Edits to a minibinder against a PaREP1-like protein

The target was a PaREP1-like protein from Thermoproteaceae. Its site lay mainly on helices and neighboring loops, where charged side chains stood beside leucines and aromatic rings.

Target sequence: MELKKPWIDLDGYINTRSKEALYEAELALDFLRQGLIRNAAGKAFQAWKAVLALLAAKEEERIRGKYPGEKRLKTGKKIAEAYWIIAFMPTTRLREVARLLAESIGMEVYFATEIALSLHEYQYNGPDKELIFSRYRTDEEAARDISLIINLVRKYSQ

Starting binder, 65 residues: DLELHIYVAKKELLTVLTGKPVKEPGSDDDDPPVKLTPEEVEMLIKILRKSIKAVTIALKIEQAQ

The two are predicted to dock like this:
């Protein structure tokens, strides 16, 4: 199965990313309940990326205003940079996109994005009592934010 | 859509089995390898296979209606 492309069917893309976000959140919750906290963090992060992708698609004109150029894909094809952002929601652009979306949707989207990025870091580095390689001292602290992100995914995927 | 649920779960299973996140064509993300203990791998595979099987059965029932 291949995800719909926003330049082919924007509304279908929004719907697909909404459902994907909810399924990723369900996996995150399952992993959390089984004590697989780092894996749950990874799924919560992916769920929130899918939310940002659908929200960016809904705010297409705002995204095009910020990113008016083009992006060359590895296949050699050129597409609008705005559509590349919406379609793939690259991790390196999450903060920029969230700040832009917050202008329309509110600051909760930006705060949730910062939490999701902290969970992404925690996924790979684990807990760190010195808070050098992770913002979470314990798995339990991360679990609280995982639950928060799951709830926010459900809120913004409606 | 049950098909999308299966897609998401299979993508995660592939990540667990290979140790690498599944990357969409056109993405420039460069996520590090996922480091899991053998026990974590076994538990994740069990959970994900059970989920995929349950959703696949549900999809077949839906398609028969």
């Amino acid at each position: 199965m291949e995800l719909k492309k926003p330049w082919i069917d924007l509304d279908g893309y929004i719907n697909t990313r909404s459902k994907e976000a909810l399924y990723e959140a369900e996996l995150a919750l399952d992993f959390l309940r089984q004590g697989l906290i780092r894996n749950a963090a990874g799924k919560a992060f992916q769920a929130w990326k899918a939310v940002l992708a659908l929200l960016a698609a809904k705010e297409e004109e705002r995204i095009r205003g910020k990113y008016p150029g083009e992006k060359r894909l590895k296949t050699g094809k050129k597409i609008a940079e705005a559509y590349w952002i919406i379609a793939f929601m690259p991790t390196t652009r999450l903060r920029e996109v969230a700040r832009l979306l917050a202008e329309s949707i509110g600051m909760e989207v930006y705060f949730a994005t910062e939490i999701a990025l902290s969970l992404h870091e925690y996924q790979y580095n684990g807990p760190d009592k010195e808070l050098i390689f992770s913002r979470y001292r314990t798995d339990e602290e991360a679990a609280r934010d995982i639950s928060l992100i799951i709830n926010l995914v459900r809120k913004y995927s409606q | 859509d049950l098909e999308l649920h299966i897609y998401v779960a299979k993508k995660e299973l592939l990540t667990v089995l290979t140790g690498k996140p599944v990357k969409e064509p056109g993405s420039d993300d460069d996520d590090p390898p996922v480091k899991l203990t053998p026990e974590e791998v076994e538990m994740l595979i069990k959970i994900l296979r059970k989920s995929i099987k349950a959703v696949t059965i549900a999809l077949k029932i839906e398609q028969a209606q």

The binder's first helix lay against target Y23, a long loop ran past target W84, F88 and Y124, and the second helix covered target F31 and L36. Each variant made one edit to the best design so far, called the incumbent, and was compared with it. All structures and effects on binding were computed, not measured.

The first variant modeled D28W in the binder's loop, and it appeared to impair binding severely. The aspartate had formed a salt bridge with target K71 and rested against target W84. With tryptophan, the binder could not be placed reliably, so there were no new contacts to interpret. The large ring may not have fitted this stretch of loop.

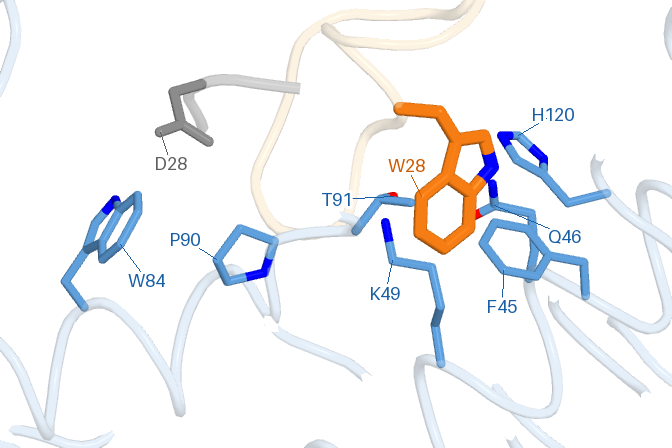
D28W laid onto the incumbent's pose, with the old side chain gray, the new one orange and target residues, including K49, W84 and T91, blue. In every panel, a dashed line is a polar contact in that particular model; only those that persist from model to model count as bonds in the text.

The predicted verdict on L36N, also in the binder's loop, was much improved binding. Leucine had only grazed target N39, whereas asparagine made a hydrogen bond to it. An amide can both donate and accept hydrogen bonds, which probably made it a better partner for the target's own amide. This variant became the incumbent.

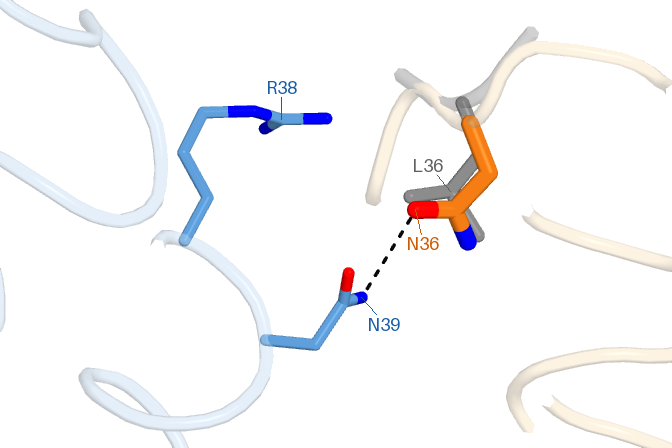
Binder L36N beside target R38 and N39.

L44I in the binder's second helix strongly disfavored binding in the prediction. Leucine had touched target F31, L36 and N39. Isoleucine no longer reached N39, and binder L48 also lost its contact with target F31. The two side chains are isomers, but isoleucine branches closer to the backbone, so this patch seemed to depend on shape as well as hydrophobicity.

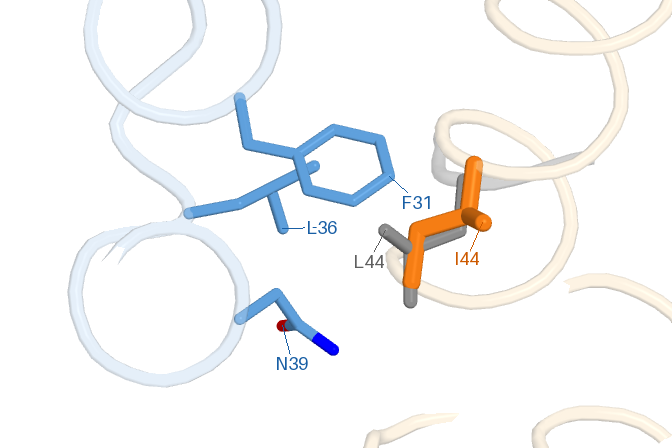
Binder L44I among target F31, L36 and N39.

Introducing D1W at the binder's N-terminus gave much looser predicted binding. Tryptophan lay against target N15, T16 and K19 and kept the backbone hydrogen bond to target Y23, but it gave up the aspartate's salt bridge with K19. The added surface apparently did not make up for the lost charge pair.

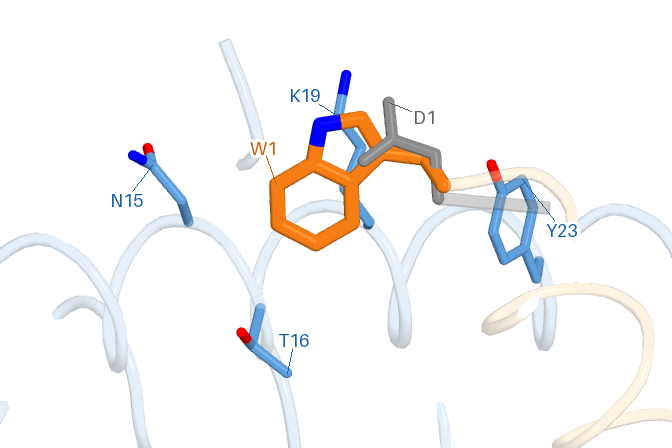
Binder D1W near target N15, T16, K19 and Y23.

The next variant modeled P21D in the binder's loop, which appeared to leave binding about the same. Proline had just brushed target Y124, and aspartate formed a hydrogen bond to it. Elsewhere, binder K23 moved away from the like charge of target K74, while binder E24 came near that of target E20. These changes may have canceled, and the edit was not kept.

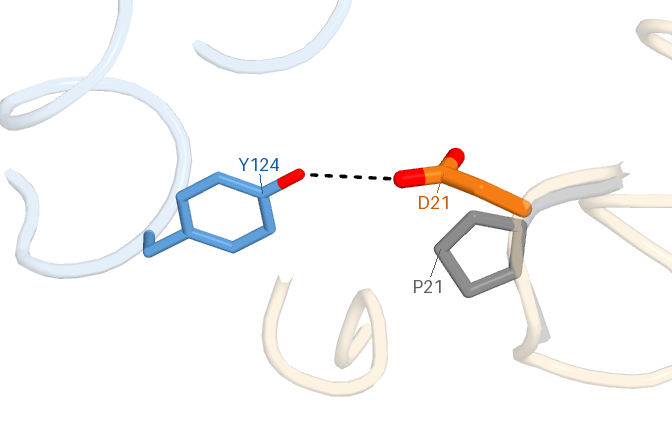
Binder P21D beside target Y124.

For D28G in the binder, the computed verdict was worse binding. Glycine made no lasting contact where aspartate had engaged target K71 and W84. Binder E24 also came off target F88, although binder V34 gained contacts with target R38 and Q123. Since both a very large residue and the smallest one fared worse here, aspartate plausibly helped hold the loop in a suitable shape.

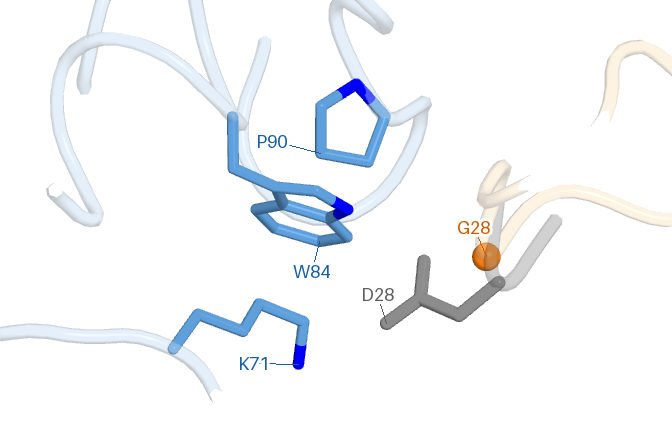
Binder D28G with target K71, W84 and P90.

K11R in the binder's first helix was predicted to favor binding. In the incumbent, lysine had scarcely reached target E20, but arginine formed salt bridges with both target E20 and E24. Its longer reach and broad guanidinium group suit a pair of carboxylates, which probably outweighed its closeness to the positive target R17. The edit was carried forward with L36N.

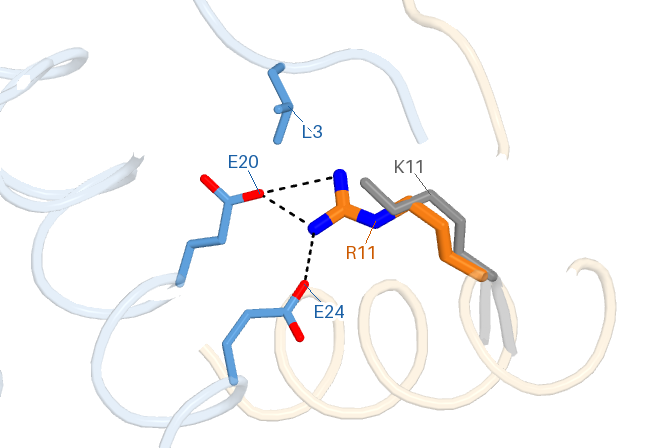
Binder K11R with target L3, E20 and E24.

With E24I in the binder's loop, modeled binding became far looser. Isoleucine kept the contact with target F88 but could not replace the glutamate's salt bridge to target R17. New contacts from binder P32 to target Y124 and from binder V34 to target Q123 did not compensate. This suggested that the position needed its negative charge, even beside an aromatic ring.

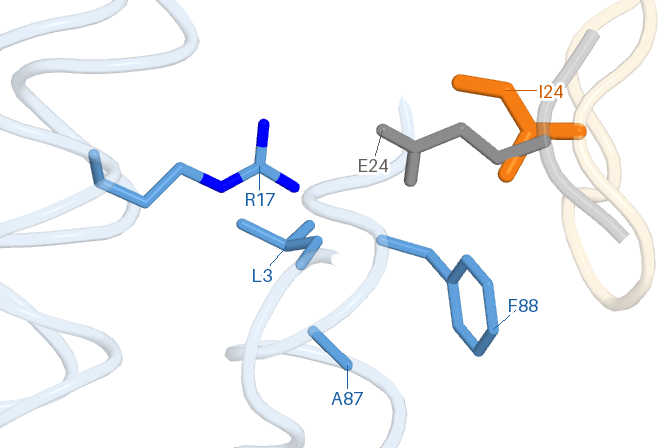
Binder E24I near target L3, R17, A87 and F88.

When L4W was modeled in the binder's first helix, it appeared to weaken binding greatly. Leucine had nestled among target M1, T16, K19 and Y23. Tryptophan instead met target L3, T16 and E20, with a hydrogen bond to E20. Binder E3 and H5 gained contacts, but binder D1 lost its hydrogen bond to target Y23, binder E12 left target F31, and binder E24 lost its bridge to target R17. Such scattered changes suggested that the ring had shifted how the binder sat.

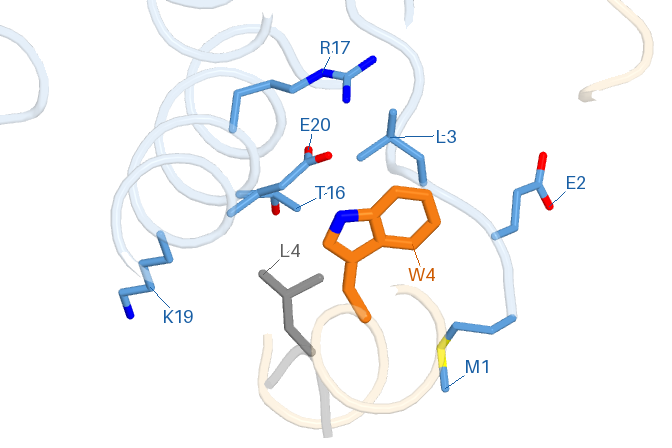
Binder L4W among target residues including M1, L3, T16, K19 and E20.

The verdict on G26D in the binder's loop was improved predicted binding. Glycine had offered only a backbone hydrogen bond to target W84. Aspartate kept it, settled against target L73, K74 and F88, and hydrogen-bonded to the backbone of K74. Nearby, binder P25 gained a backbone hydrogen bond to K74, and binder K23 moved away from that like charge. Binder E24 switched its salt bridge from target R17 to target K5, and binder D28 lost its bridge to target K71. The new hold around K74 probably outweighed that loss, and G26D joined the incumbent.

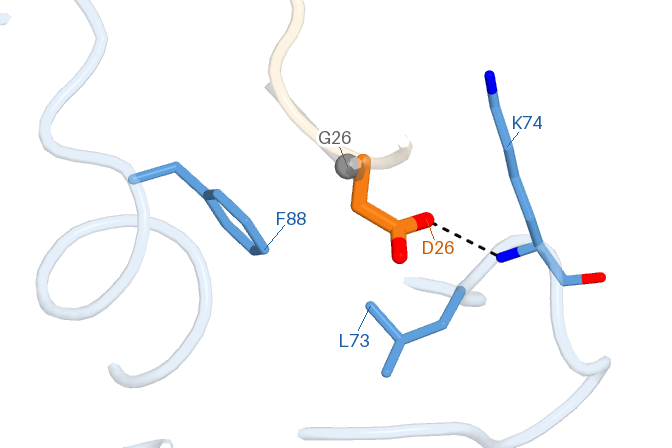
Binder G26D with target L73, K74 and F88.

E24D in the binder had a roughly neutral influence on computed binding and was not adopted. The shorter acid still paired with target K5 and touched target F88, although binder P25 lost its hydrogen bond to target K74. Set beside the isoleucine variant, this implied that charge mattered more here than exact length.

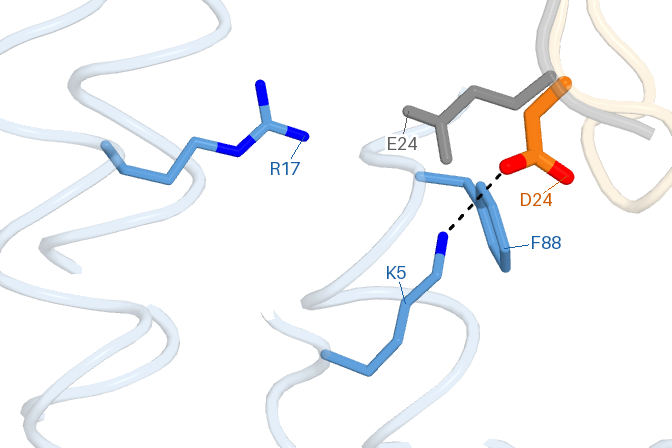
Binder E24D near target K5, R17 and F88.

Introducing H5K into the binder's first helix left predicted binding steady. Both side chains lay against target Y23, and lysine replaced the histidine's hydrogen bond to target E26 with a salt bridge. Such a pair can gain little once the cost of shedding water and ordering a flexible side chain is paid, which may have been the case here. The incumbent stayed.

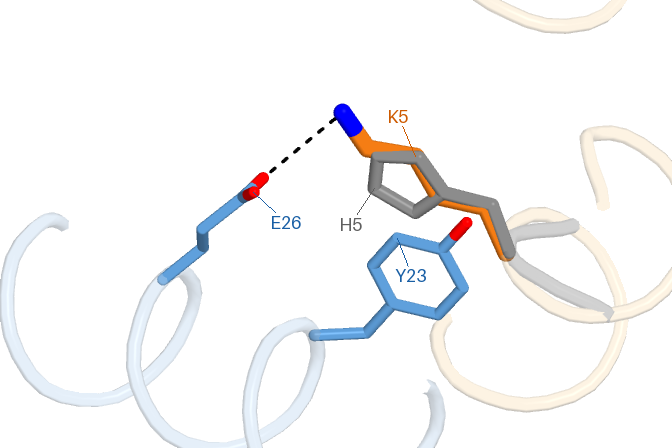
Binder H5K beside target Y23 and E26.

Another variant modeled M43L in the binder's second helix, and binding appeared essentially unaffected. Methionine had touched target Q34 and L36, while leucine touched only L36. The hydrophobic contact they shared was probably the part that mattered. Methionine was retained.

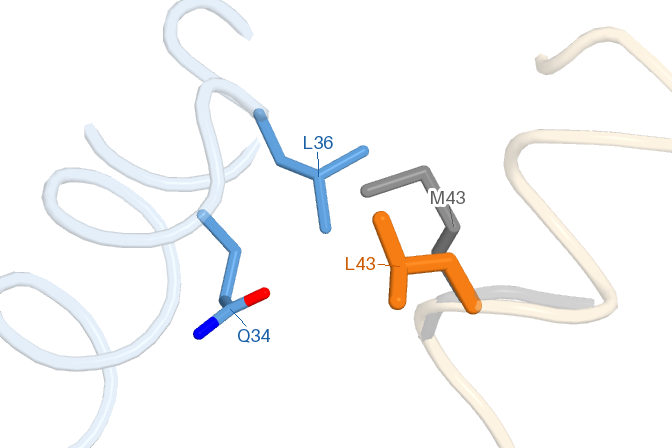
Binder M43L beside target Q34 and L36.

For P25D in the binder's loop, the predicted verdict was steady binding, and the edit was set aside. The hydrogen bond to target K74 came from the binder's backbone and survived the exchange, which likely explained the tolerance. Binder D1 stopped packing against target K19, with no evident cost.

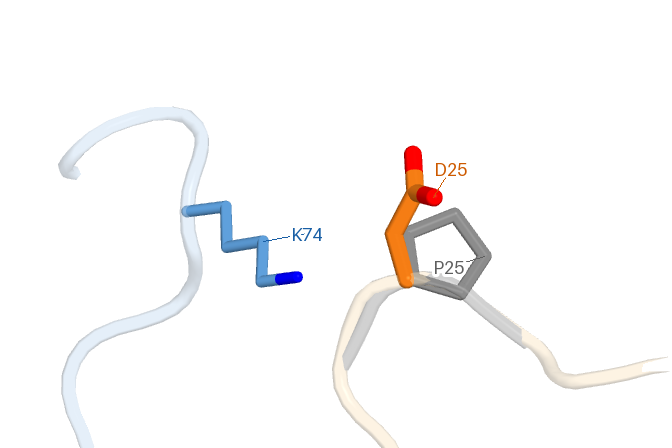
Binder P25D next to target K74.

R11P in the binder's first helix heavily disfavored modeled binding. Both salt bridges, to target E20 and E24, disappeared, and proline found no stable partner. Binder H5, E12 and E24 also lost contacts with target E26, L27 and K5, respectively, though the loop gained some at target Q123 and Y124. Proline lacks the backbone NH that a helix uses, so distortion may have compounded the loss of charge.

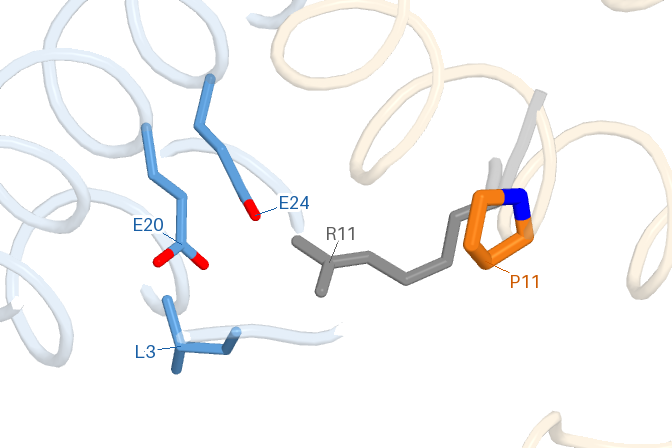
Binder R11P with target L3, E20 and E24.

With H5Y in the binder, expected binding held about level, and the incumbent remained. Tyrosine still rested on target Y23 but made no hydrogen bond to target E26. Binder D1 lost its bridge to target K19, and binder E12 and L48 left target L27. The contacts did not explain why these losses cost so little. They also cautioned against blaming the D1W result on the lost bridge alone.

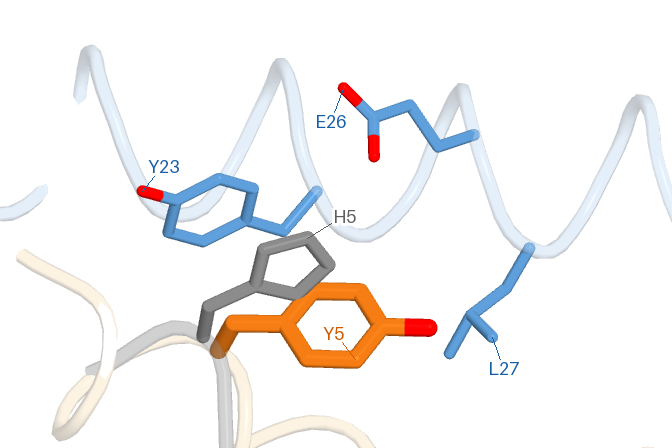
Binder H5Y near target Y23, E26 and L27.

Modeling Y7F in the binder's first helix appeared to make little difference to binding. Either ring lay against target M1 and L3, so the tyrosine hydroxyl seemed dispensable. The edit was not carried forward.

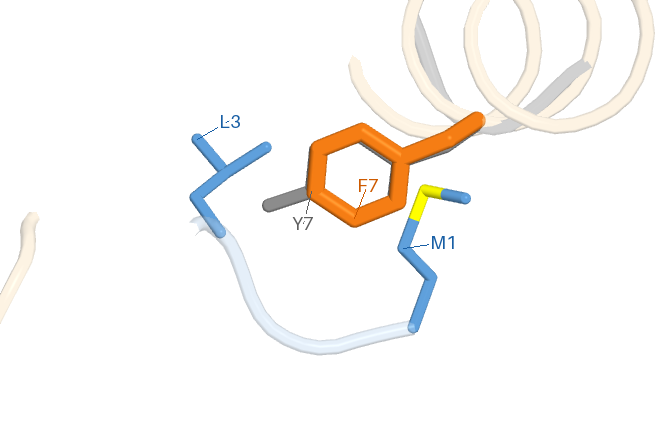
Binder Y7F beside target M1 and L3.

The computed verdict on P25E in the binder's loop was about the same binding, so proline stayed. Glutamate preserved the backbone hydrogen bond to target K74 and also leaned against that lysine. As with aspartate at this position, placing an acid near a base produced no salt bridge.

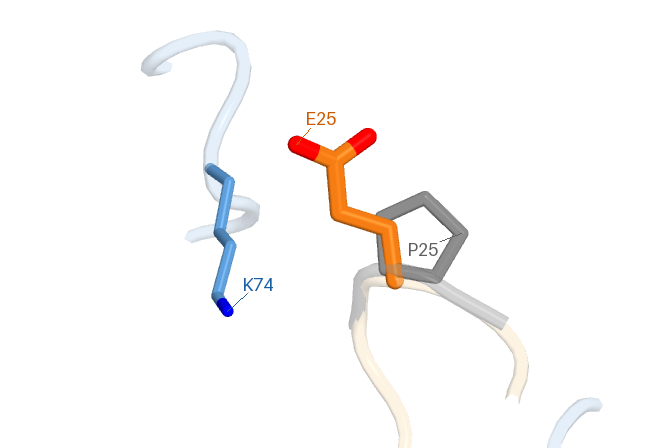
Binder P25E next to target K74.

The best design overall carried L36N, K11R and G26D. It was predicted to bind far better than the start, and its interface was modeled with confidence.

Final binder sequence: DLELHIYVAKRELLTVLTGKPVKEPDSDDDDPPVKNTPEEVEMLIKILRKSIKAVTIALKIEQAQ

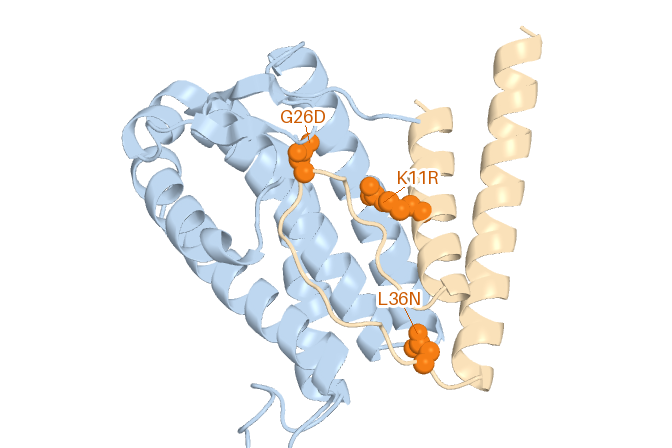
The whole final complex, with the target pale blue, the binder pale orange and the side chains from K11R, G26D and L36N as orange spheres.

Taken together, the predictions favored a first helix with leucine at binder position 4, fitted beside target K19 and Y23, and arginine at 11, spanning target E20 and E24. In the loop they favored an acid at 24 within reach of target K5 or R17, aspartate at 26 against target K74 and F88, aspartate at 28 beside target W84, and asparagine at 36 to bond with target N39. On the second helix they favored leucine at 44, against target F31 and L36. Binder E12 and D29 held salt bridges to target K43 and K49 but were never edited, so their importance remained untested.

Binder positions 5, 7, 21, 25 and 43 tolerated the replacements tried. The predictions argued against tryptophan at 1, 4 or 28, glycine at 28, proline at 11, and isoleucine at 24 or 44. What they favored on this target was polar side chains that reached a matching partner while the existing hydrophobic fit stayed intact.